# Mutating a minibinder against an adenine-specific DNA methyltransferase

The target is a site-specific DNA methyltransferase, an enzyme that methylates adenine, and the sequence shown may be just one domain. Its site is mostly helical, with hydrophobic side chains bordered by polar and charged ones. The binder has 92 residues and meets the site mainly through its third and fourth helices.

Target sequence: MGAGSVFLNTDFSRYILADINNDLISLYNIVKLRTEEYVAEARKLFTPENNHPDVYYQFRTEFNQSQDPFRRALLFLYLNRHGYNGLCRYNLRGEFNVPFWSL

Starting binder: QSEAEKIIKFLRNPDNFDKNFVEELLALGLDLKYSKDKKEKKKLEKKIEKYMDERLKKIKEYKKKNDEEKEEKDLKELLHLLRLFVFALQDQ

A model of the two together, with the target as the first chain:
Amino acid sequence: MGAGSVFLNTDFSRYILADINNDLISLYNIVKLRTEEYVAEARKLFTPENNHPDVYYQFRTEFNQSQDPFRRALLFLYLNRHGYNGLCRYNLRGEFNVPFWSL
Amino acid sequence: QSEAEKIIKFLRNPDNFDKNFVEELLALGLDLKYSKDKKEKKKLEKKIEKYMDERLKKIKEYKKKNDEEKEEKDLKELLHLLRLFVFALQDQ
């Protein structure tokens, strides 16, 4: 185990976990405080038509660009449901980067 | 396939979850989704919220300890709780 490699991987991993933590806490607060509104909008988002790679990557881009916490919370749950193996992963710029899960 | 069946299938996939906790989660979520008594629904909502709060508390503890493996595991579990909670409430 190389000290530099381990520490670099650890720092990278902590950065990714921090991004997951922030988005998950935001999702938690919105679901708890705006429950009925969130559920109604989620029903519109989670449709068979939206289970498609073109829609997935469009929504991923929108998620990474949006500054509206409510919209981000909707898209976060969508991306988790349709992203590869249910992963939550971010690059070093804090952008969600999980590919579409076609199964 | 119904939404309930999809969520059950997802939660019972051994790659996605912690063992005994999943069965308790499923029971609570299904009870919440299919309960017809508004008072009982509120009780079940509060109980699931309590589980979510406890998960978040553990995530914070593991973060302080720099235990990334356990932090990530509990983040996943909180996410699955949130998914189940939203699913269970969609018919209200």

All structures and effects on binding here are computed, not measured. Every mutation is in the binder, and each mutant is built on and compared with the working design, the best so far.

## N66S

Binder loop residue N66 only grazes target R14. Is N66S predicted to bind better, worse or the same?

Far worse. No reliable pose emerges, and so faint a contact does not explain the loss.

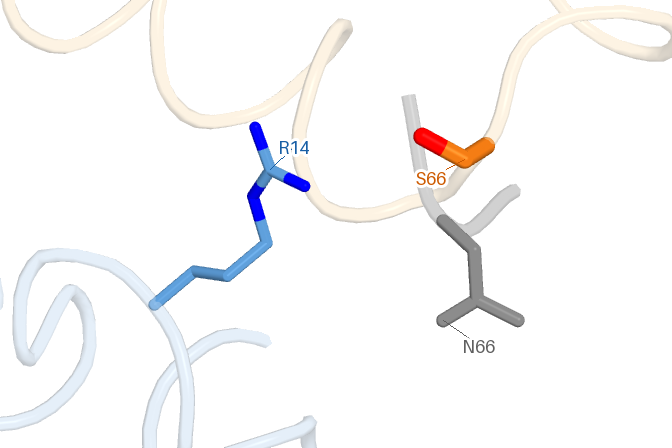
N66S near target R14, with the old side chain gray, the new one orange and target residues blue. Only one of the repeated predictions is pictured each time, with dashes for its possible hydrogen bonds; some don't hold up in repeat predictions, and the text doesn't count them.

## E71R

In helix 4, E71 rests on target L17 and hydrogen-bonds to N21. Is E71R expected to keep, gain or lose binding?

It is likely to lose a great deal. The complex cannot be modelled confidently, perhaps because arginine cannot replace glutamate as a hydrogen-bond acceptor.

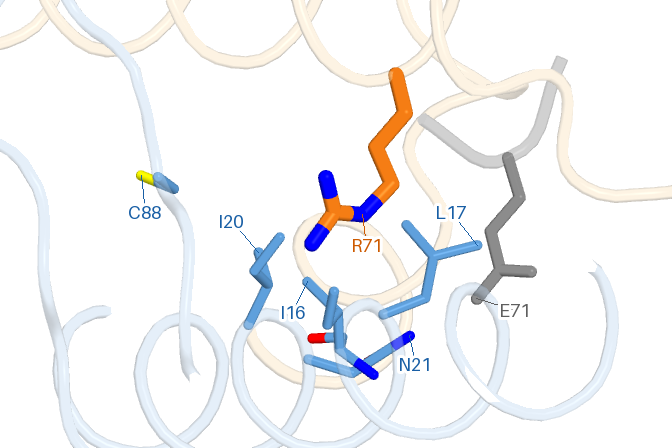
E71R laid onto the earlier pose, near target L17, I20 and N21.

## E68F

E68, in helix 4, lies against target L17. Is my colleague's hunch that E68F binds more poorly borne out by the prediction?

Yes, it fares worse and has no dependable pose. A bulky ring may suit this spot near target R14 less well than an acid.

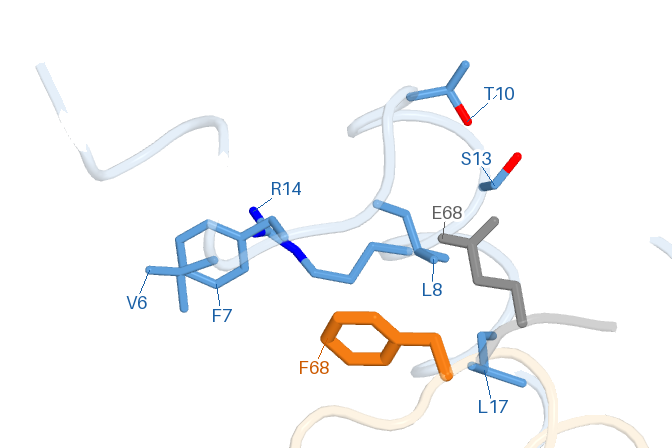
E68F with target S13, R14 and L17.

## I59D+R83T

I59 in helix 3 brushes target N21, while R83 in helix 4 leans on target L77 and R81. Is I59D+R83T predicted to be better, worse or the same?

Much worse, with no trustworthy pose. Either the new charge at 59 or the shorter reach at 83 could be responsible.

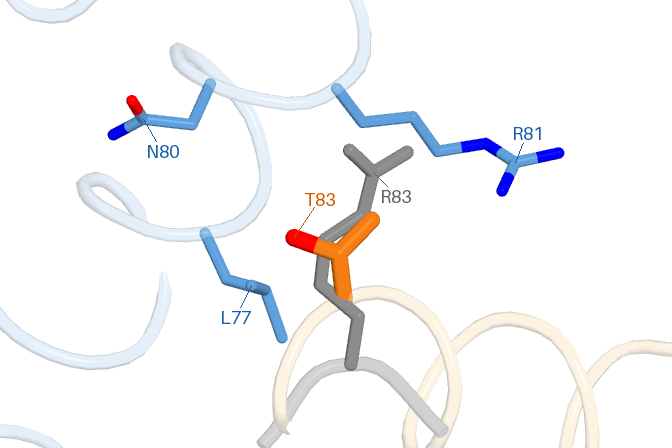
R83T with target L77, N80 and R81.

## L56V

L56, in helix 3, sits against target I25 and Y28. Should we expect L56V to keep, gain or lose binding?

A large gain is predicted, and this becomes the working design. Valine keeps both contacts, while binder L89 gains a backbone hydrogen bond to target R43 and binder L75 leaves target I20. The smaller side chain may let the helices settle more comfortably.

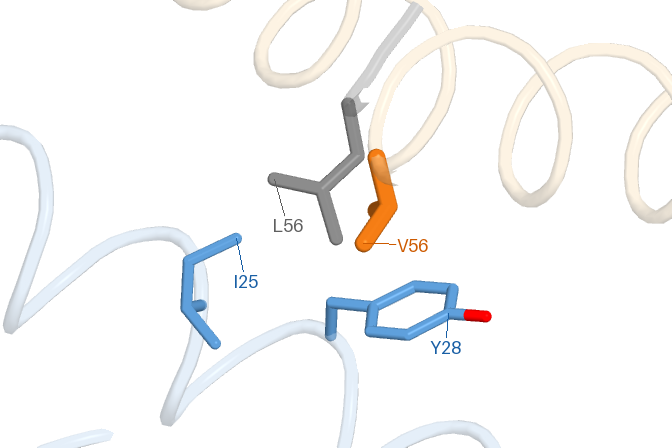
L56V with target I25 and Y28.

## K6I+L79A

K6 in helix 1 is near the like charge of target R81, and L79 in helix 4 touches target L24 and N80. Does the prediction support a suspicion that K6I+L79A binds more poorly?

Yes, strongly. Isoleucine hardly reaches R81, alanine retains only L24, and hydrogen bonds to target N80 and R43 disappear. Alanine may underfill its space, though the mutations are not separated.

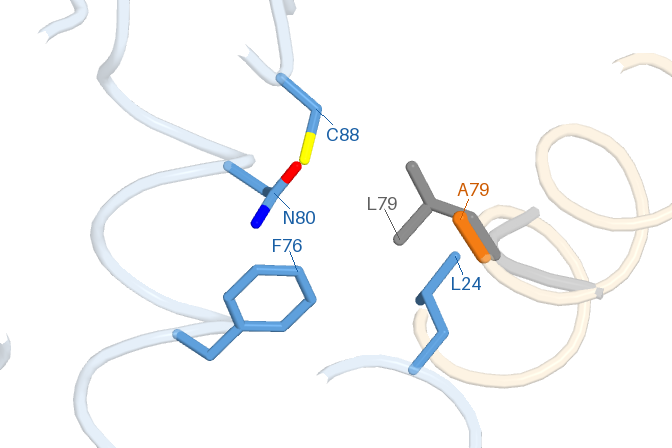
L79A with target L24, F76 and N80.

## E72Y+L79I

E72 in helix 4 meets target L17, and L79 meets target L24 and N80. Is predicted binding better, worse or the same for E72Y+L79I?

Far worse. Tyrosine adds target I20 and isoleucine adds F76 and L77, but binder R83 loses its hydrogen bond to target N80. Either new shape might disturb the fit.

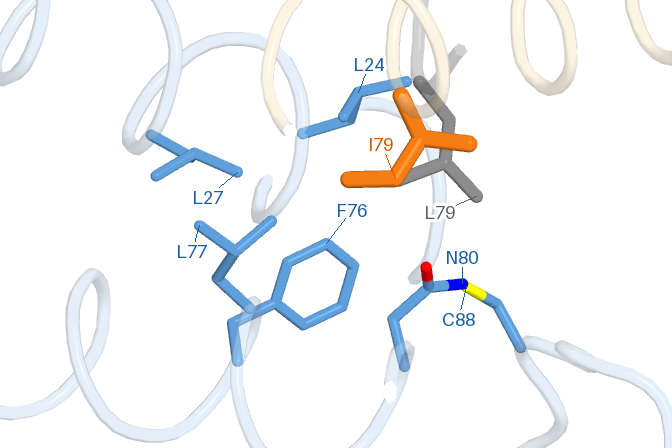
L79I with target L24, F76, L77 and N80.

## R83Q

R83 now rests on target L77 and hydrogen-bonds to N80. Is R83Q likely to keep, gain or lose binding?

A heavy loss is expected. The binder takes a different pose, with glutamine against target V6 and F7 and hydrogen-bonded to the F7 backbone. Arginine may help hold this design in place.

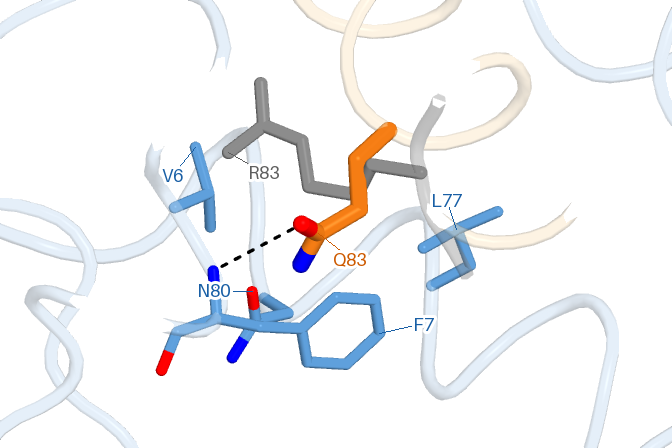
R83Q with target V6, F7, L77 and N80.

## L75W

L75, in helix 4, nestles among target L17, N21 and L24. Is it true that L75W is predicted to bind more poorly?

Yes, by a wide margin. Tryptophan reaches target I20 and C88 but leaves N21, and binder E71 and R83 lose their contacts with target L17 and N80, respectively. The ring is probably too large.

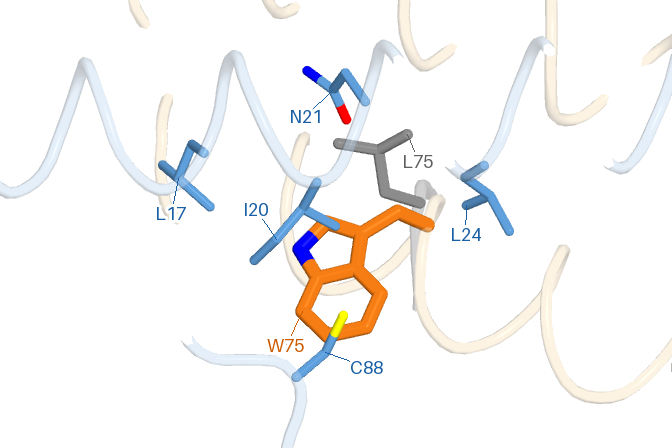
L75W with target L17, I20, L24 and C88.

## R55V

R55, in helix 3, has no lasting contact with the target. Is R55V modelled as better, worse or the same?

Much worse, with no convincing pose. The contacts offer no explanation, though valine's weaker preference for helices could matter.

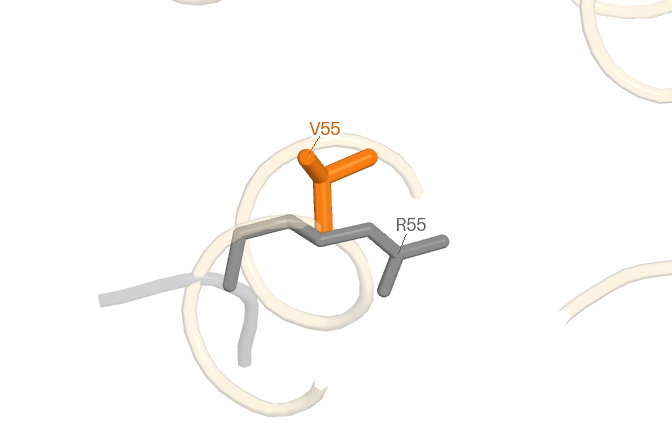
R55V laid onto the earlier pose, with no target residue close enough to draw.

## K6Y

K6 puts a positive charge near target R81. Is K6Y expected to keep, gain or lose binding?

It is likely to keep it, and is not adopted. Tyrosine makes no steady contact, and binder L89 loses its hydrogen bond to target R43. Removing the like charge brings no evident benefit.

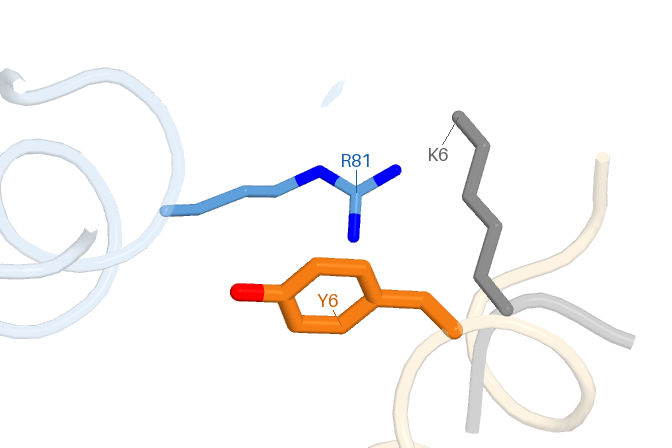
K6Y with target R81.

## L79M

L79 lies against target L24 and N80. My colleague thinks L79M binds more poorly; does the computation agree?

No, predicted binding is comparable, and leucine stays. Methionine keeps both contacts, while binder F85 and F87 reach target T35 and F46, respectively. A flexible chain of similar size apparently fits.

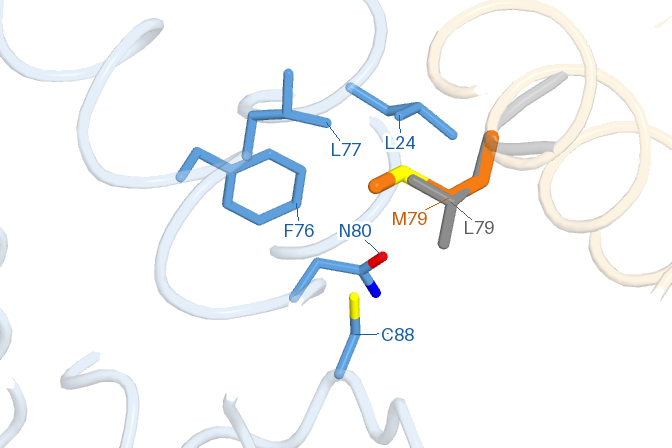
L79M with target L24, F76 and N80.

## D53E+Q90M

D53 in helix 3 hydrogen-bonds to target Y28 and forms a salt bridge with K32. Q90 in helix 4 makes a backbone hydrogen bond to target R43. Is D53E+Q90M predicted to be better, worse or the same?

Better, and both mutations join the working design. Glutamate gives up both interactions and only skims Y28. Methionine keeps the backbone bond and settles on target A42, R43 and F46, while binder F87 reaches target F46 and R81. This greasy packing may explain the gain, but neither mutation is tested alone.

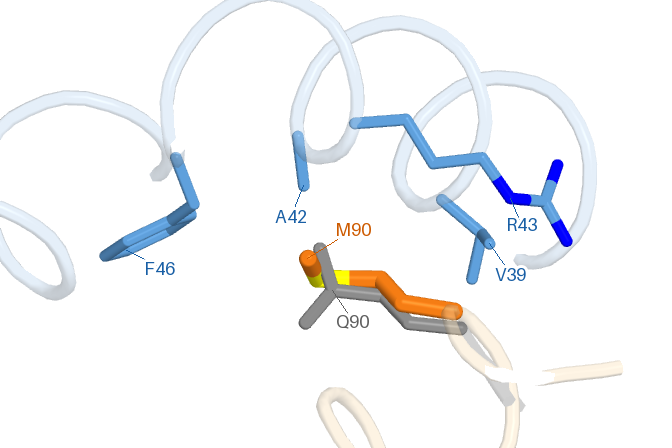
Q90M with target A42, R43 and F46.

## E71F+L79M

E71 touches target L17 and hydrogen-bonds to N21, while L79 touches target L24 and N80. Should E71F+L79M be expected to keep, gain or lose binding?

A large loss is predicted. Phenylalanine touches L17 and N21 without the hydrogen bond, and methionine adds target F76. Since L79M alone was tolerated earlier, E71F is the likelier cause.

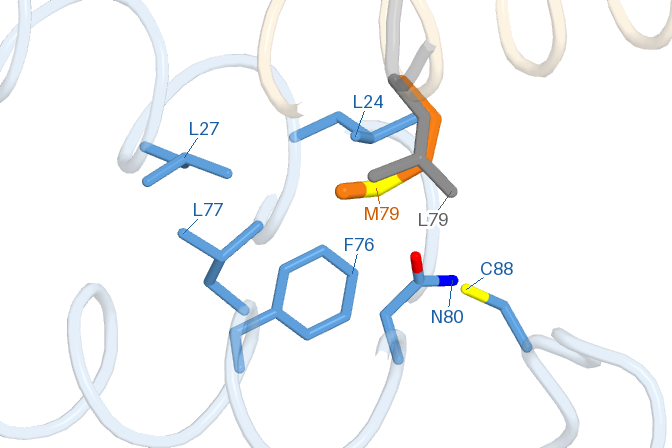
L79M with target L24, F76 and N80.

## F85Y+Q92Y

F85 in helix 4 rests on target V31, and the terminal Q92 makes a backbone hydrogen bond to target R43. Is F85Y+Q92Y, as my colleague suspects, predicted to bind more poorly?

Yes, much more poorly. Y85 keeps V31, but Y92 only grazes R43, the pose shifts, and binder L78 leaves target Y28. Either tyrosine could be the cause.

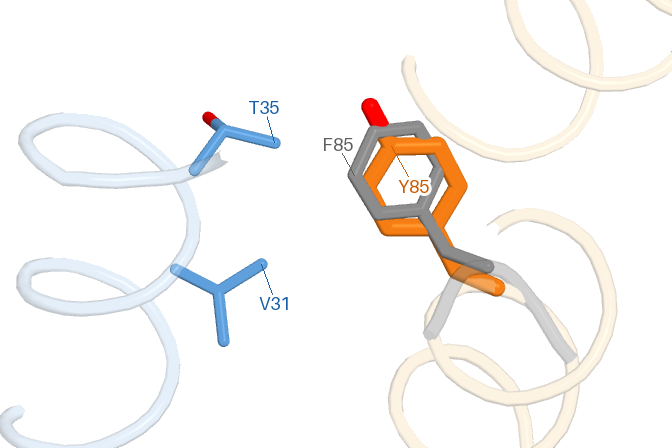
F85Y with target V31 and T35.

## K63L

K63, in helix 3, just brushes target N21. Is predicted binding better, worse or the same with K63L?

Far worse. Leucine skims target R14 and N21, the pose moves, and binder E71 and L75 both leave target L17. These polar surroundings may suit a purely greasy side chain poorly.

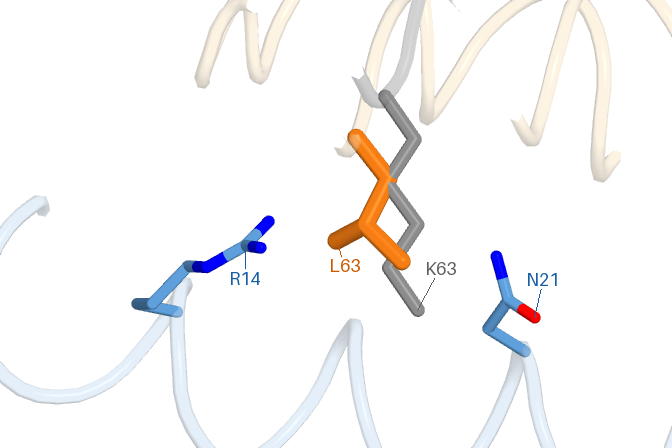
K63L with target R14 and N21.

## M90N

M90 lies on target A42, R43 and F46, with a backbone hydrogen bond to R43. Is M90N likely to keep, gain or lose binding?

It is expected to lose a lot. Asparagine scarcely reaches target V39, A42 and R43, and the pose shifts. It is probably too short and polar to cover this patch.

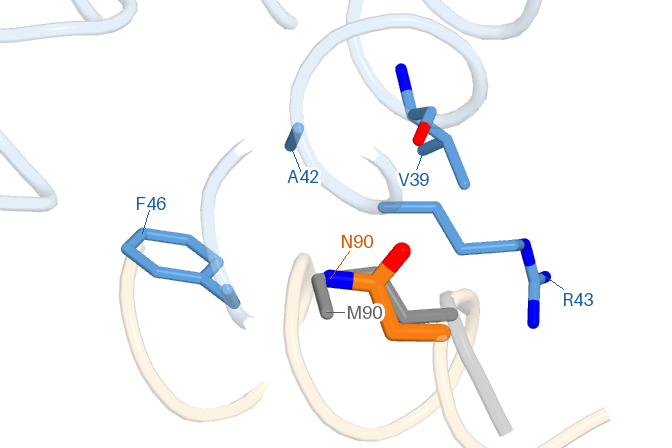
M90N with target V39, A42, R43 and F46.

## K63H+E72M

K63 grazes target N21, and E72 rests on target L17. Does the prediction back a hunch that K63H+E72M binds more poorly?

No, it is comparable, and the working design stands. Histidine still grazes N21, and methionine adds target I20. Binder E3 gains a salt bridge to target R81 while binder L75 leaves target L17, so the changes may cancel.

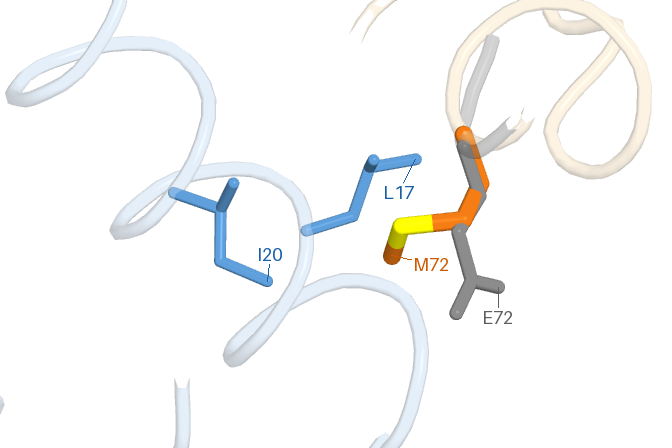
E72M with target L17 and I20.

## E72M+R83Q

E72 touches target L17. R83 leans on target L77 and the like-charged R81, and hydrogen-bonds to N80. Is E72M+R83Q predicted to be better, worse or the same?

About the same, so it is not kept. Methionine adds target I20, binder L75 leaves target L17, and glutamine makes only faint contacts. R83Q was very costly earlier, so E72M or the intervening D53E+Q90M may make arginine dispensable.

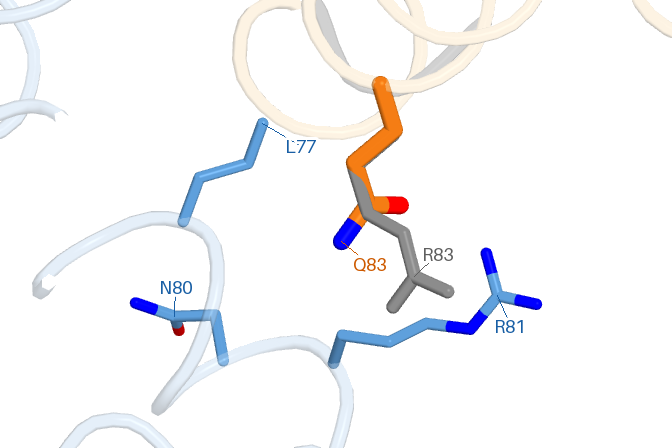
R83Q with target L77, N80 and R81.

## What the predictions favor

The best design carries D53E+L56V+Q90M. It has a confidently modelled interface and is predicted to bind far better than the start.

Final binder: QSEAEKIIKFLRNPDNFDKNFVEELLALGLDLKYSKDKKEKKKLEKKIEKYMEERVKKIKEYKKKNDEEKEEKDLKELLHLLRLFVFALMDQ

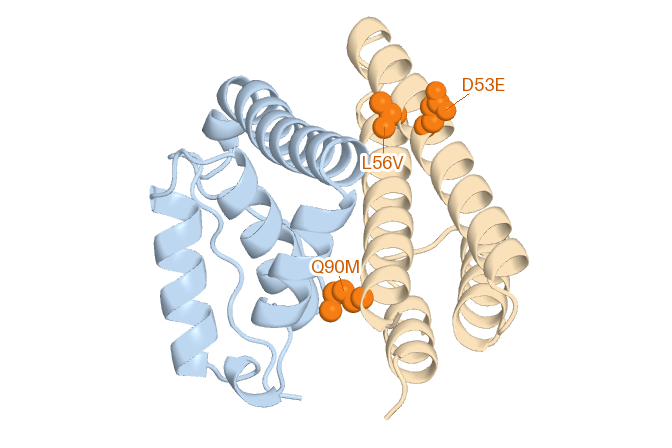
The final complex, with the target pale blue, the binder pale orange and side chains changed from the start as orange spheres.

The predictions favor a hydrophobic face on binder helix 4, where L75, L79, L82, F85, V86 and L89 cover target residues including L24, Y28, V31, V39 and L77. Fit seems to matter more than bulk: valine at binder position 56 against target I25 and Y28, leucine at 75, and leucine or methionine at 79. At 90, long, nonpolar methionine suits target A42 and F46.

At the polar border, they favor binder E71 for its hydrogen bond to target N21, and E68 beside target R14. Binder R83 is the safer choice by target N80, although its importance depends on the rest of the design.

They disfavor large rings at binder positions 68 and 75, replacing E71, and asparagine at 90. Binder R55, K63 and N66 also call for caution, since single mutations there bring large predicted losses despite little or no target contact.